Client: The target is acylphosphatase: MLDWSFWLLSVMSMLRACEFEVFGRVQGVFFRKYASNYAKELGVVGWVKNTDRGTVCGAVEGKEEAVDLFKKWLSTTGSPKSRIDRCLFKSEKPIANTSFTDFSIRR

The starting minibinder is: DSEAEEEALLERIMIKIDDEAEDTDDPVEIRRIVMKHARELKASDKAARFLLDYDFDLGAELRALKAAASGGGRRRQQ

Predicted starting complex, target first:
Amino acid sequence: MLDWSFWLLSVMSMLRACEFEVFGRVQGVFFRKYASNYAKELGVVGWVKNTDRGTVCGAVEGKEEAVDLFKKWLSTTGSPKSRIDRCLFKSEKPIANTSFTDFSIRR
Amino acid sequence: DSEAEEEALLERIMIKIDDEAEDTDDPVEIRRIVMKHARELKASDKAARFLLDYDFDLGAELRALKAAASGGGRRRQQ
């Protein structure tokens, strides 16, 4: 009984990875700065950058529940002056190990 | 200068400020970065109000510069 409970908790805490692109008024609104601060609060790793298309893109890895919270923030909240029109998530997969050691802003 | 040209300039300057402020969380340093670029914005009411919505300290600094240029010492009401 306890072994199954610990196994379930272990499975529920699996690491996840995804890539994202956020569309809207997301550049020049400190979006990446707020994203980086929230990522560090959640304990997720990855990166975020501005694109030439006026979007913000990146990758995030961490515990499934923390990645889910980060994805919700990207799609519903953003920085205070942002307007999120849509958010695409891709390459969503479980991972055994993270590919990054921190959450960074790329140029 | 058209309204579209002013908007493009503001957008370009805000992206520069956003990029330069990425390396710091220190509000004093963020204020310095904003002030460095303020001259390009021509200190317009539009630019000042845009910045006030992100950070009290950033917007207050720009508003103070505009007030000093007009000879007024009016403090922020809200």

Consultant: All the structures and effects we discuss are model predictions, untested by experiment.

Client: What do the swaps I15→R + Y54→F do to the binder?

Consultant: I15 is in its first helix and Y54 in its third. The starting design has no reliable placement on the target, so neither has known contacts. The variant scores level with it and is just as uncertainly placed. The start remains our baseline.

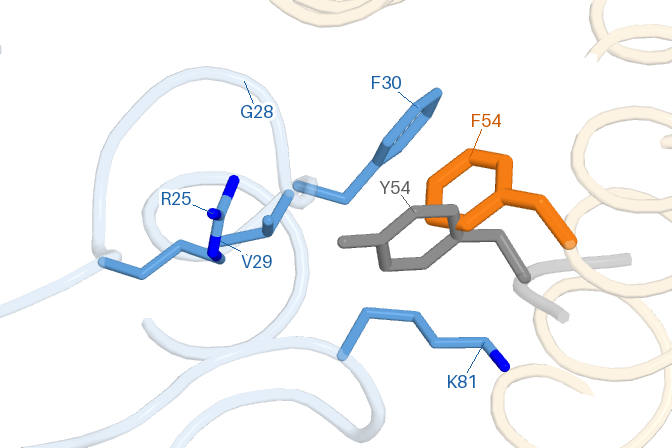
Y54→F near target V29, F30 and K81, with the old side chain gray, the new one orange and target residues blue. Dashes in these pictures mark polar contacts in a single prediction; only those that persist from model to model count as bonds in the text.

Client: What about D18→K?

Consultant: D18, in the first helix, has no assignable partners either. Reversing its charge is predicted to be harmful. There is still no dependable pose to show why.

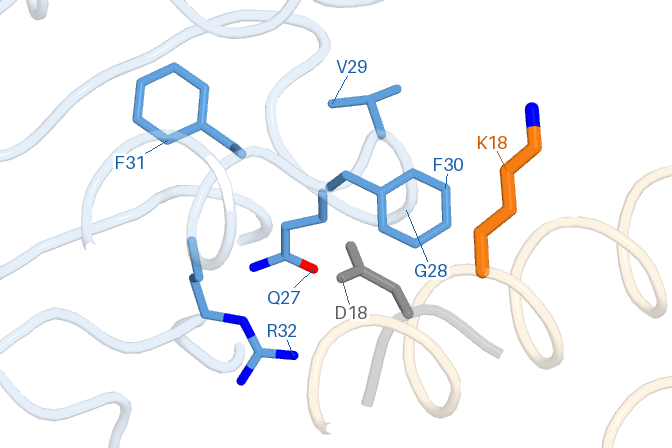
D18→K beside target Q27 through R32.

Client: And D18→E + E22→M?

Consultant: Both are first-helix acids of the unplaced baseline. The calculation shows no preference, so the baseline stays, but a pose emerges. E18 hydrogen-bonds to the backbone of target G28, F30 and F31, lies against F30 and forms a salt bridge with R32. M22 meets target I105 and R107.

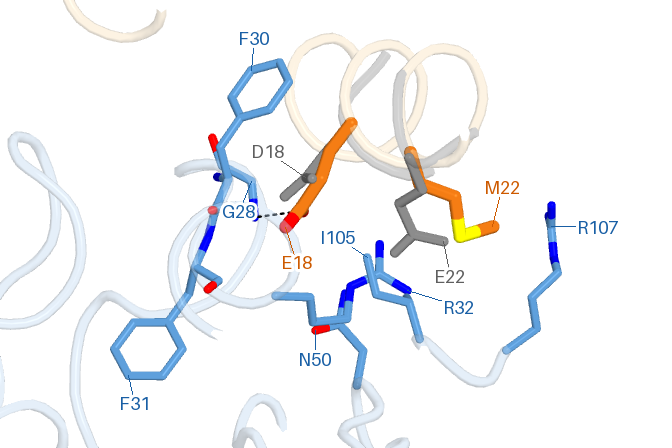
D18→E + E22→M with target G28, F30, F31, R32, I105 and R107.

Client: How does Y54→F + G73→R fare?

Consultant: G73 is in the tail loop and, like Y54, has no established contacts. The pair is predicted to be harmless, without gain, and is not kept. F54 rests on target F30 and K81, while R73 finds no lasting partner.

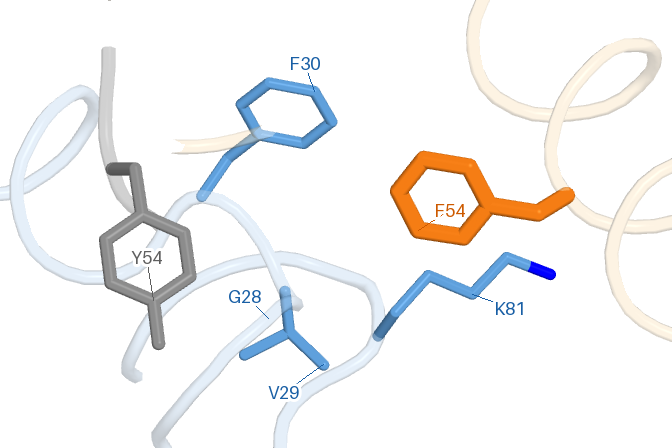
Y54→F near target F30 and K81, with the old binder overlaid on the new pose.

Client: What about F50→Y?

Consultant: F50 is in the third helix, its partners unknown. This variant scores about even with the baseline, which stands. The tyrosine only grazes target K81, so its hydroxyl probably has little to do.

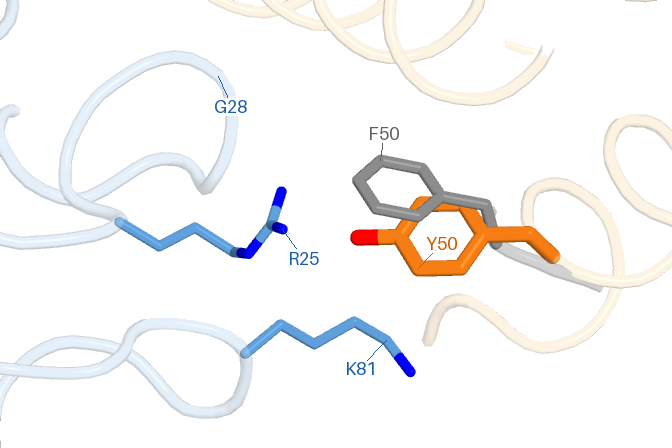
F50→Y near target R25, G28 and K81.

Client: And D18→Q?

Consultant: This replaces the still unplaced aspartate with a neutral amide. It is predicted to bind more weakly and yields no trustworthy pose. With lysine also disfavored and glutamate tolerated, negative charge may matter here.

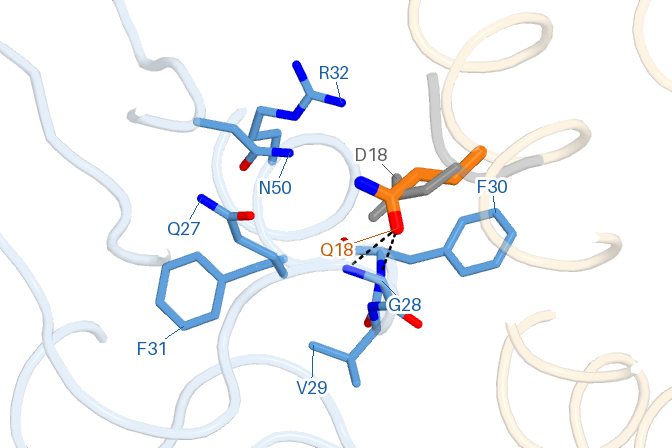
D18→Q beside target Q27 through R32.

Client: What happens with E22→A + D23→T?

Consultant: These acids, with no defined contacts, lie where the first helix gives way to a loop. The variant is favored by the calculation and becomes the baseline. It has a credible pose, with A22 against target I105 and T23 against target R107. Either swap could be responsible.

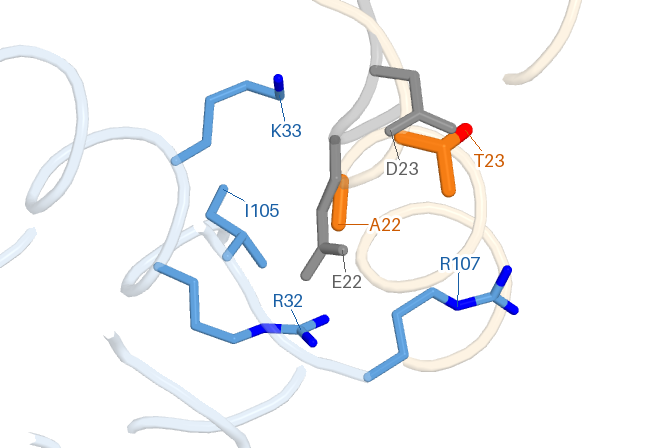
E22→A + D23→T with target R32, K33, I105 and R107.

Client: What about D18→A + A22→D?

Consultant: In this baseline, D18 hydrogen-bonds to the backbone of target G28, V29 and F30 and pairs with target R32. A22 touches target I105. The variant is predicted to bind far worse, and the pose dissolves. A carboxylate suits a loop offering backbone NH groups beside an arginine, so I suspect the loss of D18, though two things changed.

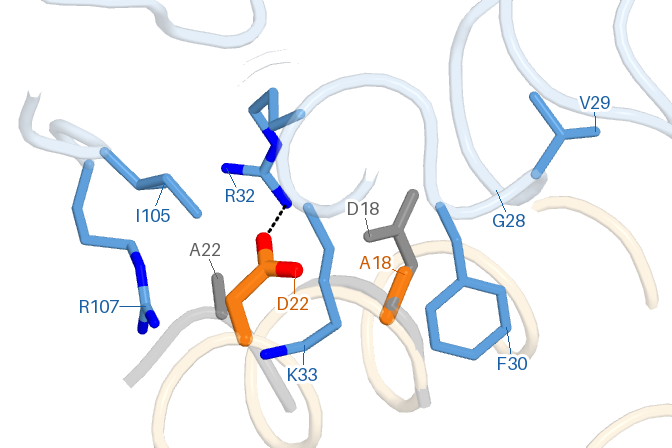
D18→A + A22→D with target G28, V29, F30, R32 and I105.

Client: And D53→E + F56→L?

Consultant: In the third helix, D53 makes no consistent target contact, while F56 leans on target F30. The score is essentially unchanged, and we keep the baseline. Neither new residue holds on to the target, suggesting that F56's contact is dispensable.

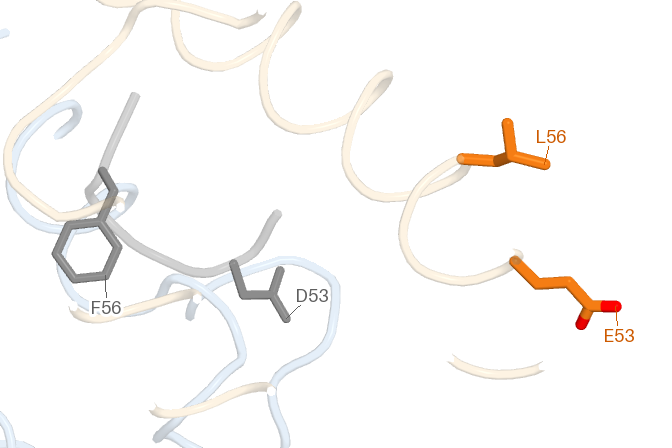
D53→E + F56→L, with the old binder overlaid on the new pose and no target residue near enough to draw.

Client: How does K42→R + Y54→F do?

Consultant: K42 is in a loop with no regular target partner, and Y54 sits on target F30 and K81. This variant is predicted to bind more tightly, so both swaps carry forward. R42 stays unengaged, while F54 adds target V29, Y34 and P80. Dropping the hydroxyl may let the ring settle into that largely nonpolar patch. Still, Y54→F brought no gain in its earlier pairings and is not isolated here.

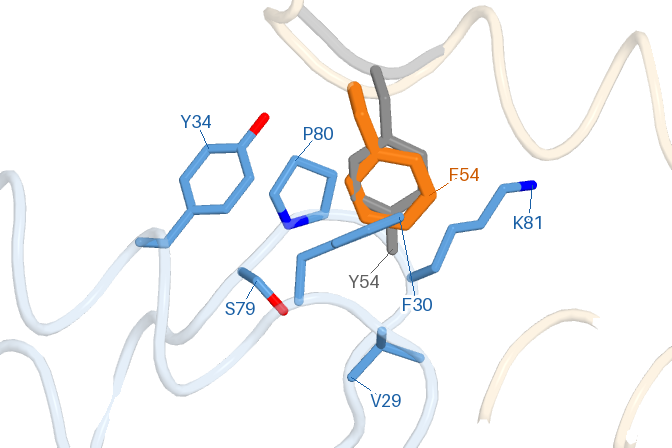
Y54→F among target V29, F30, Y34, P80 and K81.

Client: What about D55→F?

Consultant: D55, in the third helix, makes a backbone hydrogen bond with target Y34. The variant scores far above the baseline and replaces it. F55 covers target G28 and F30, and the binder shifts. Its A21 and I30 now reach target F30, and its L58 reaches V29. Meanwhile, binder M14 and I17 leave F30, and T23 leaves R107. The ring probably suits the exposed glycine and aromatic neighbor much better than a charge does.

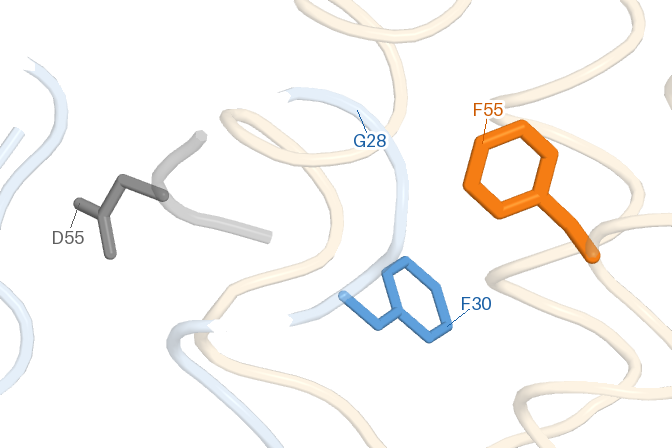
D55→F with target G28 and F30, the old binder overlaid on the new pose.

Client: And D18→S + L62→R?

Consultant: D18 still grips the target's loop and R32. L62, in the third helix, lies along target K33, Y34 and N37. The pair is strongly disfavored by the calculation, and no convincing pose survives. Serine gives up the negative charge, while arginine brings a positive one toward target K33. Either could do the damage.

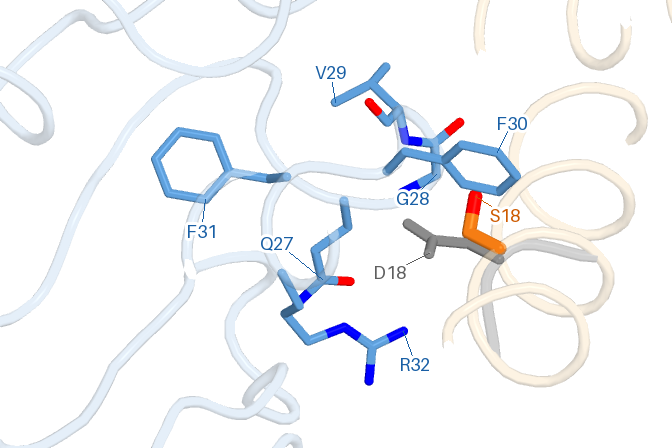
D18→S beside target Q27 through R32, with the variant overlaid on the baseline's pose.

Client: What does M14→Q + A21→E do?

Consultant: Both are in the first helix. M14 touches target G28, while A21 nestles against target F30 and makes a backbone hydrogen bond with K33. The variant is predicted to bind much more weakly. Q14 keeps its contact, but E21 has none and the binder moves. Binder T24 and D25 lose target K33, and binder I30 loses F30. A long, charged side chain may not fit where alanine did, although the swaps are not separated.

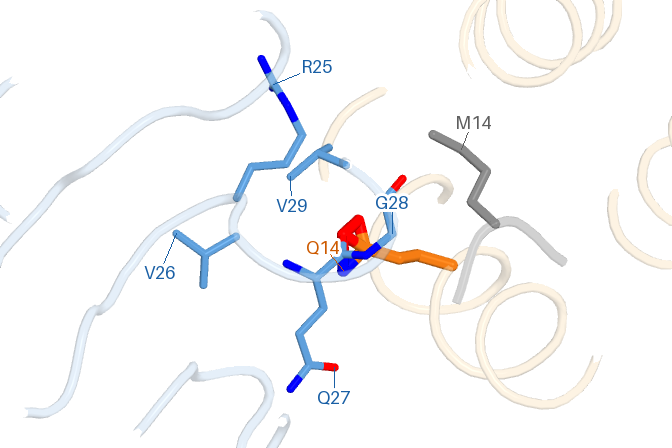
M14→Q beside target R25 through V29.

Client: What about A22→D alone?

Consultant: A22 rests on target I105. The swap is predicted to be harmless, but no improvement, so alanine stays. D22 keeps that contact, and binder A69 picks up target E41. This points further toward D18→A in the earlier pair, though the baseline has since changed.

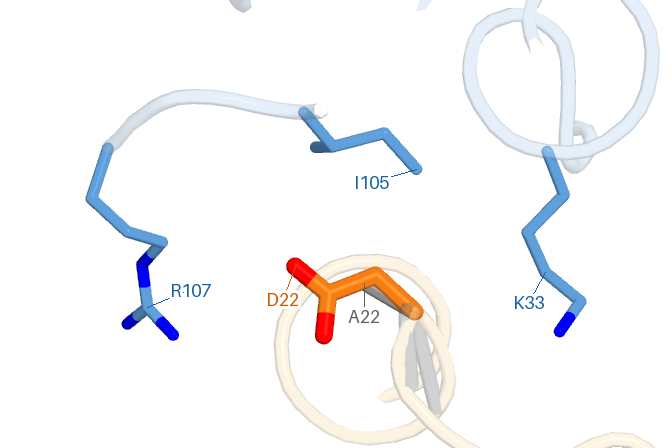
A22→D with target K33, I105 and R107.

Client: And I30→V + F55→A?

Consultant: I30, in the second helix, touches target F30, and F55 covers target G28 and F30. The variant scores far below the baseline. Both smaller residues lose contact, and binder A21 and L58 slip off target F30 and V29, respectively. Binder F54 gains F30, but that apparently cannot replace the lost nonpolar bulk.

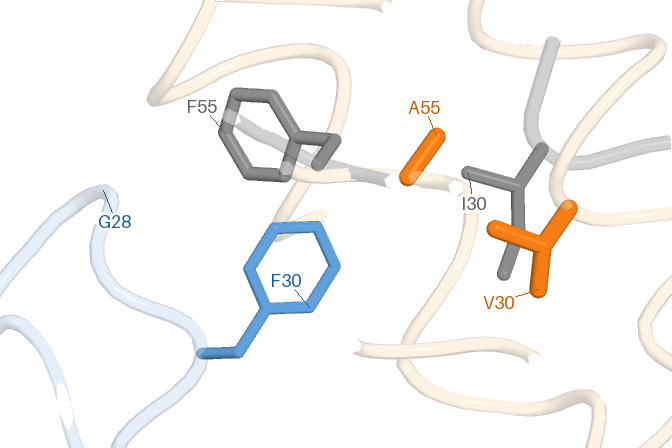
I30→V + F55→A with target G28 and F30.

Client: How does F55→Q fare?

Consultant: This changes only the ring over target G28 and F30. It is predicted to be very harmful. Glutamine makes no sustained contact, and binder I30 and F54 lose target F30 and V29, respectively. New contacts, including a salt bridge from binder D19 to target R107, do not compensate. The ring appears to organize the packing around it.

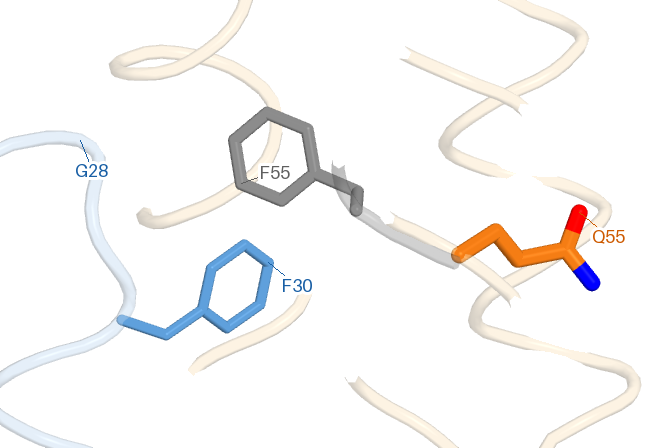
F55→Q with target G28 and F30.

Client: What about M14→S + K66→V?

Consultant: M14 touches target G28, and K66, in the third helix, touches target N37. The calculation rates the variant about equal, leaving the baseline in place. S14 still meets G28, V66 only brushes N37, and binder A22 and L58 lose target I105 and Y34, respectively. Neither long side chain seems essential.

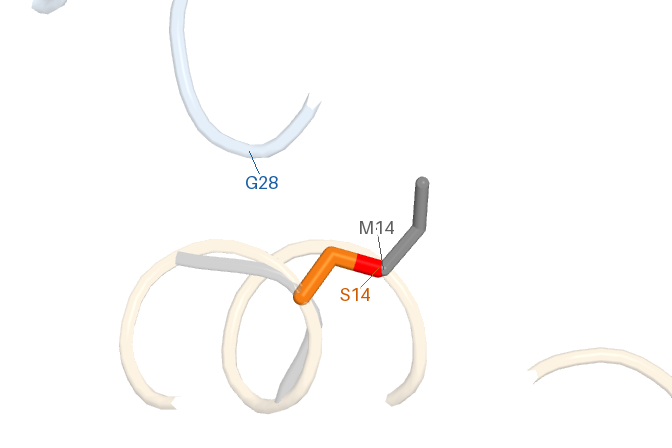
M14→S beside target G28.

Client: And A22→E?

Consultant: This restores the starting residue where alanine meets target I105. It is predicted to bind about as well and is not adopted. E22 also reaches I105, so the position seems permissive. The earlier gain may have come from D23→T, or depended on the older baseline.

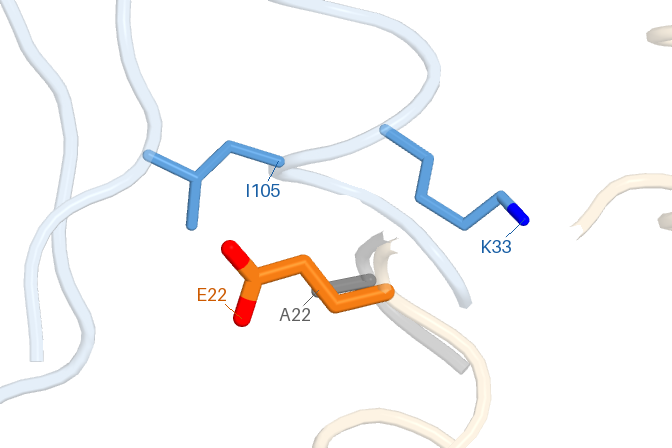
A22→E with target K33 and I105.

Client: Which design comes out best overall?

Consultant: The one carrying E22→A + D23→T + K42→R + Y54→F + D55→F. It has a confidently modelled interface and is predicted to bind far better than the start.

Its sequence is: DSEAEEEALLERIMIKIDDEAATTDDPVEIRRIVMKHARELRASDKAARFLLDFFFDLGAELRALKAAASGGGRRRQQ

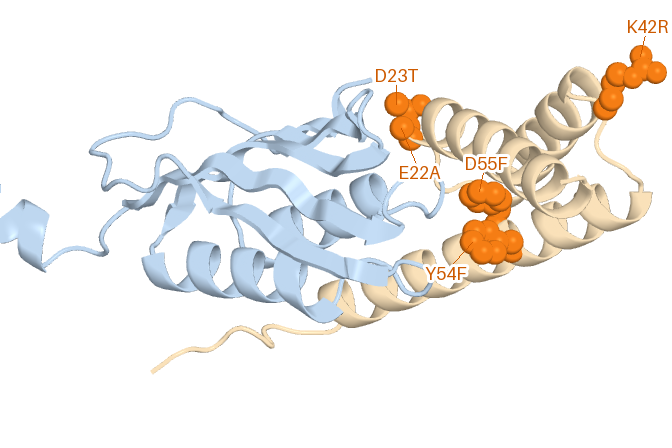
The final complex, with the target pale blue, the binder pale orange and side chains that differ from the start as orange spheres.

Client: So what does this target want from a binder?

Consultant: The predictions favor an acid at binder position 18, engaging the target's G28 to F30 backbone and R32, together with nonpolar packing around that same loop. Phenylalanine at binder position 55 has the clearest support. Binder F54, I30 and a small A21 add to the packing, while L58 and L62 extend it to target Y34, though none of these is varied alone. Binder D19 and D25 form salt bridges with target R32 and K33, whose value is untested.

Binder positions 14, 22 and 66 look tolerant. The predictions argue against neutral or positive residues at 18 and small or polar ones at 55. With less certainty, they also advise avoiding glutamate at 21 and arginine at 62.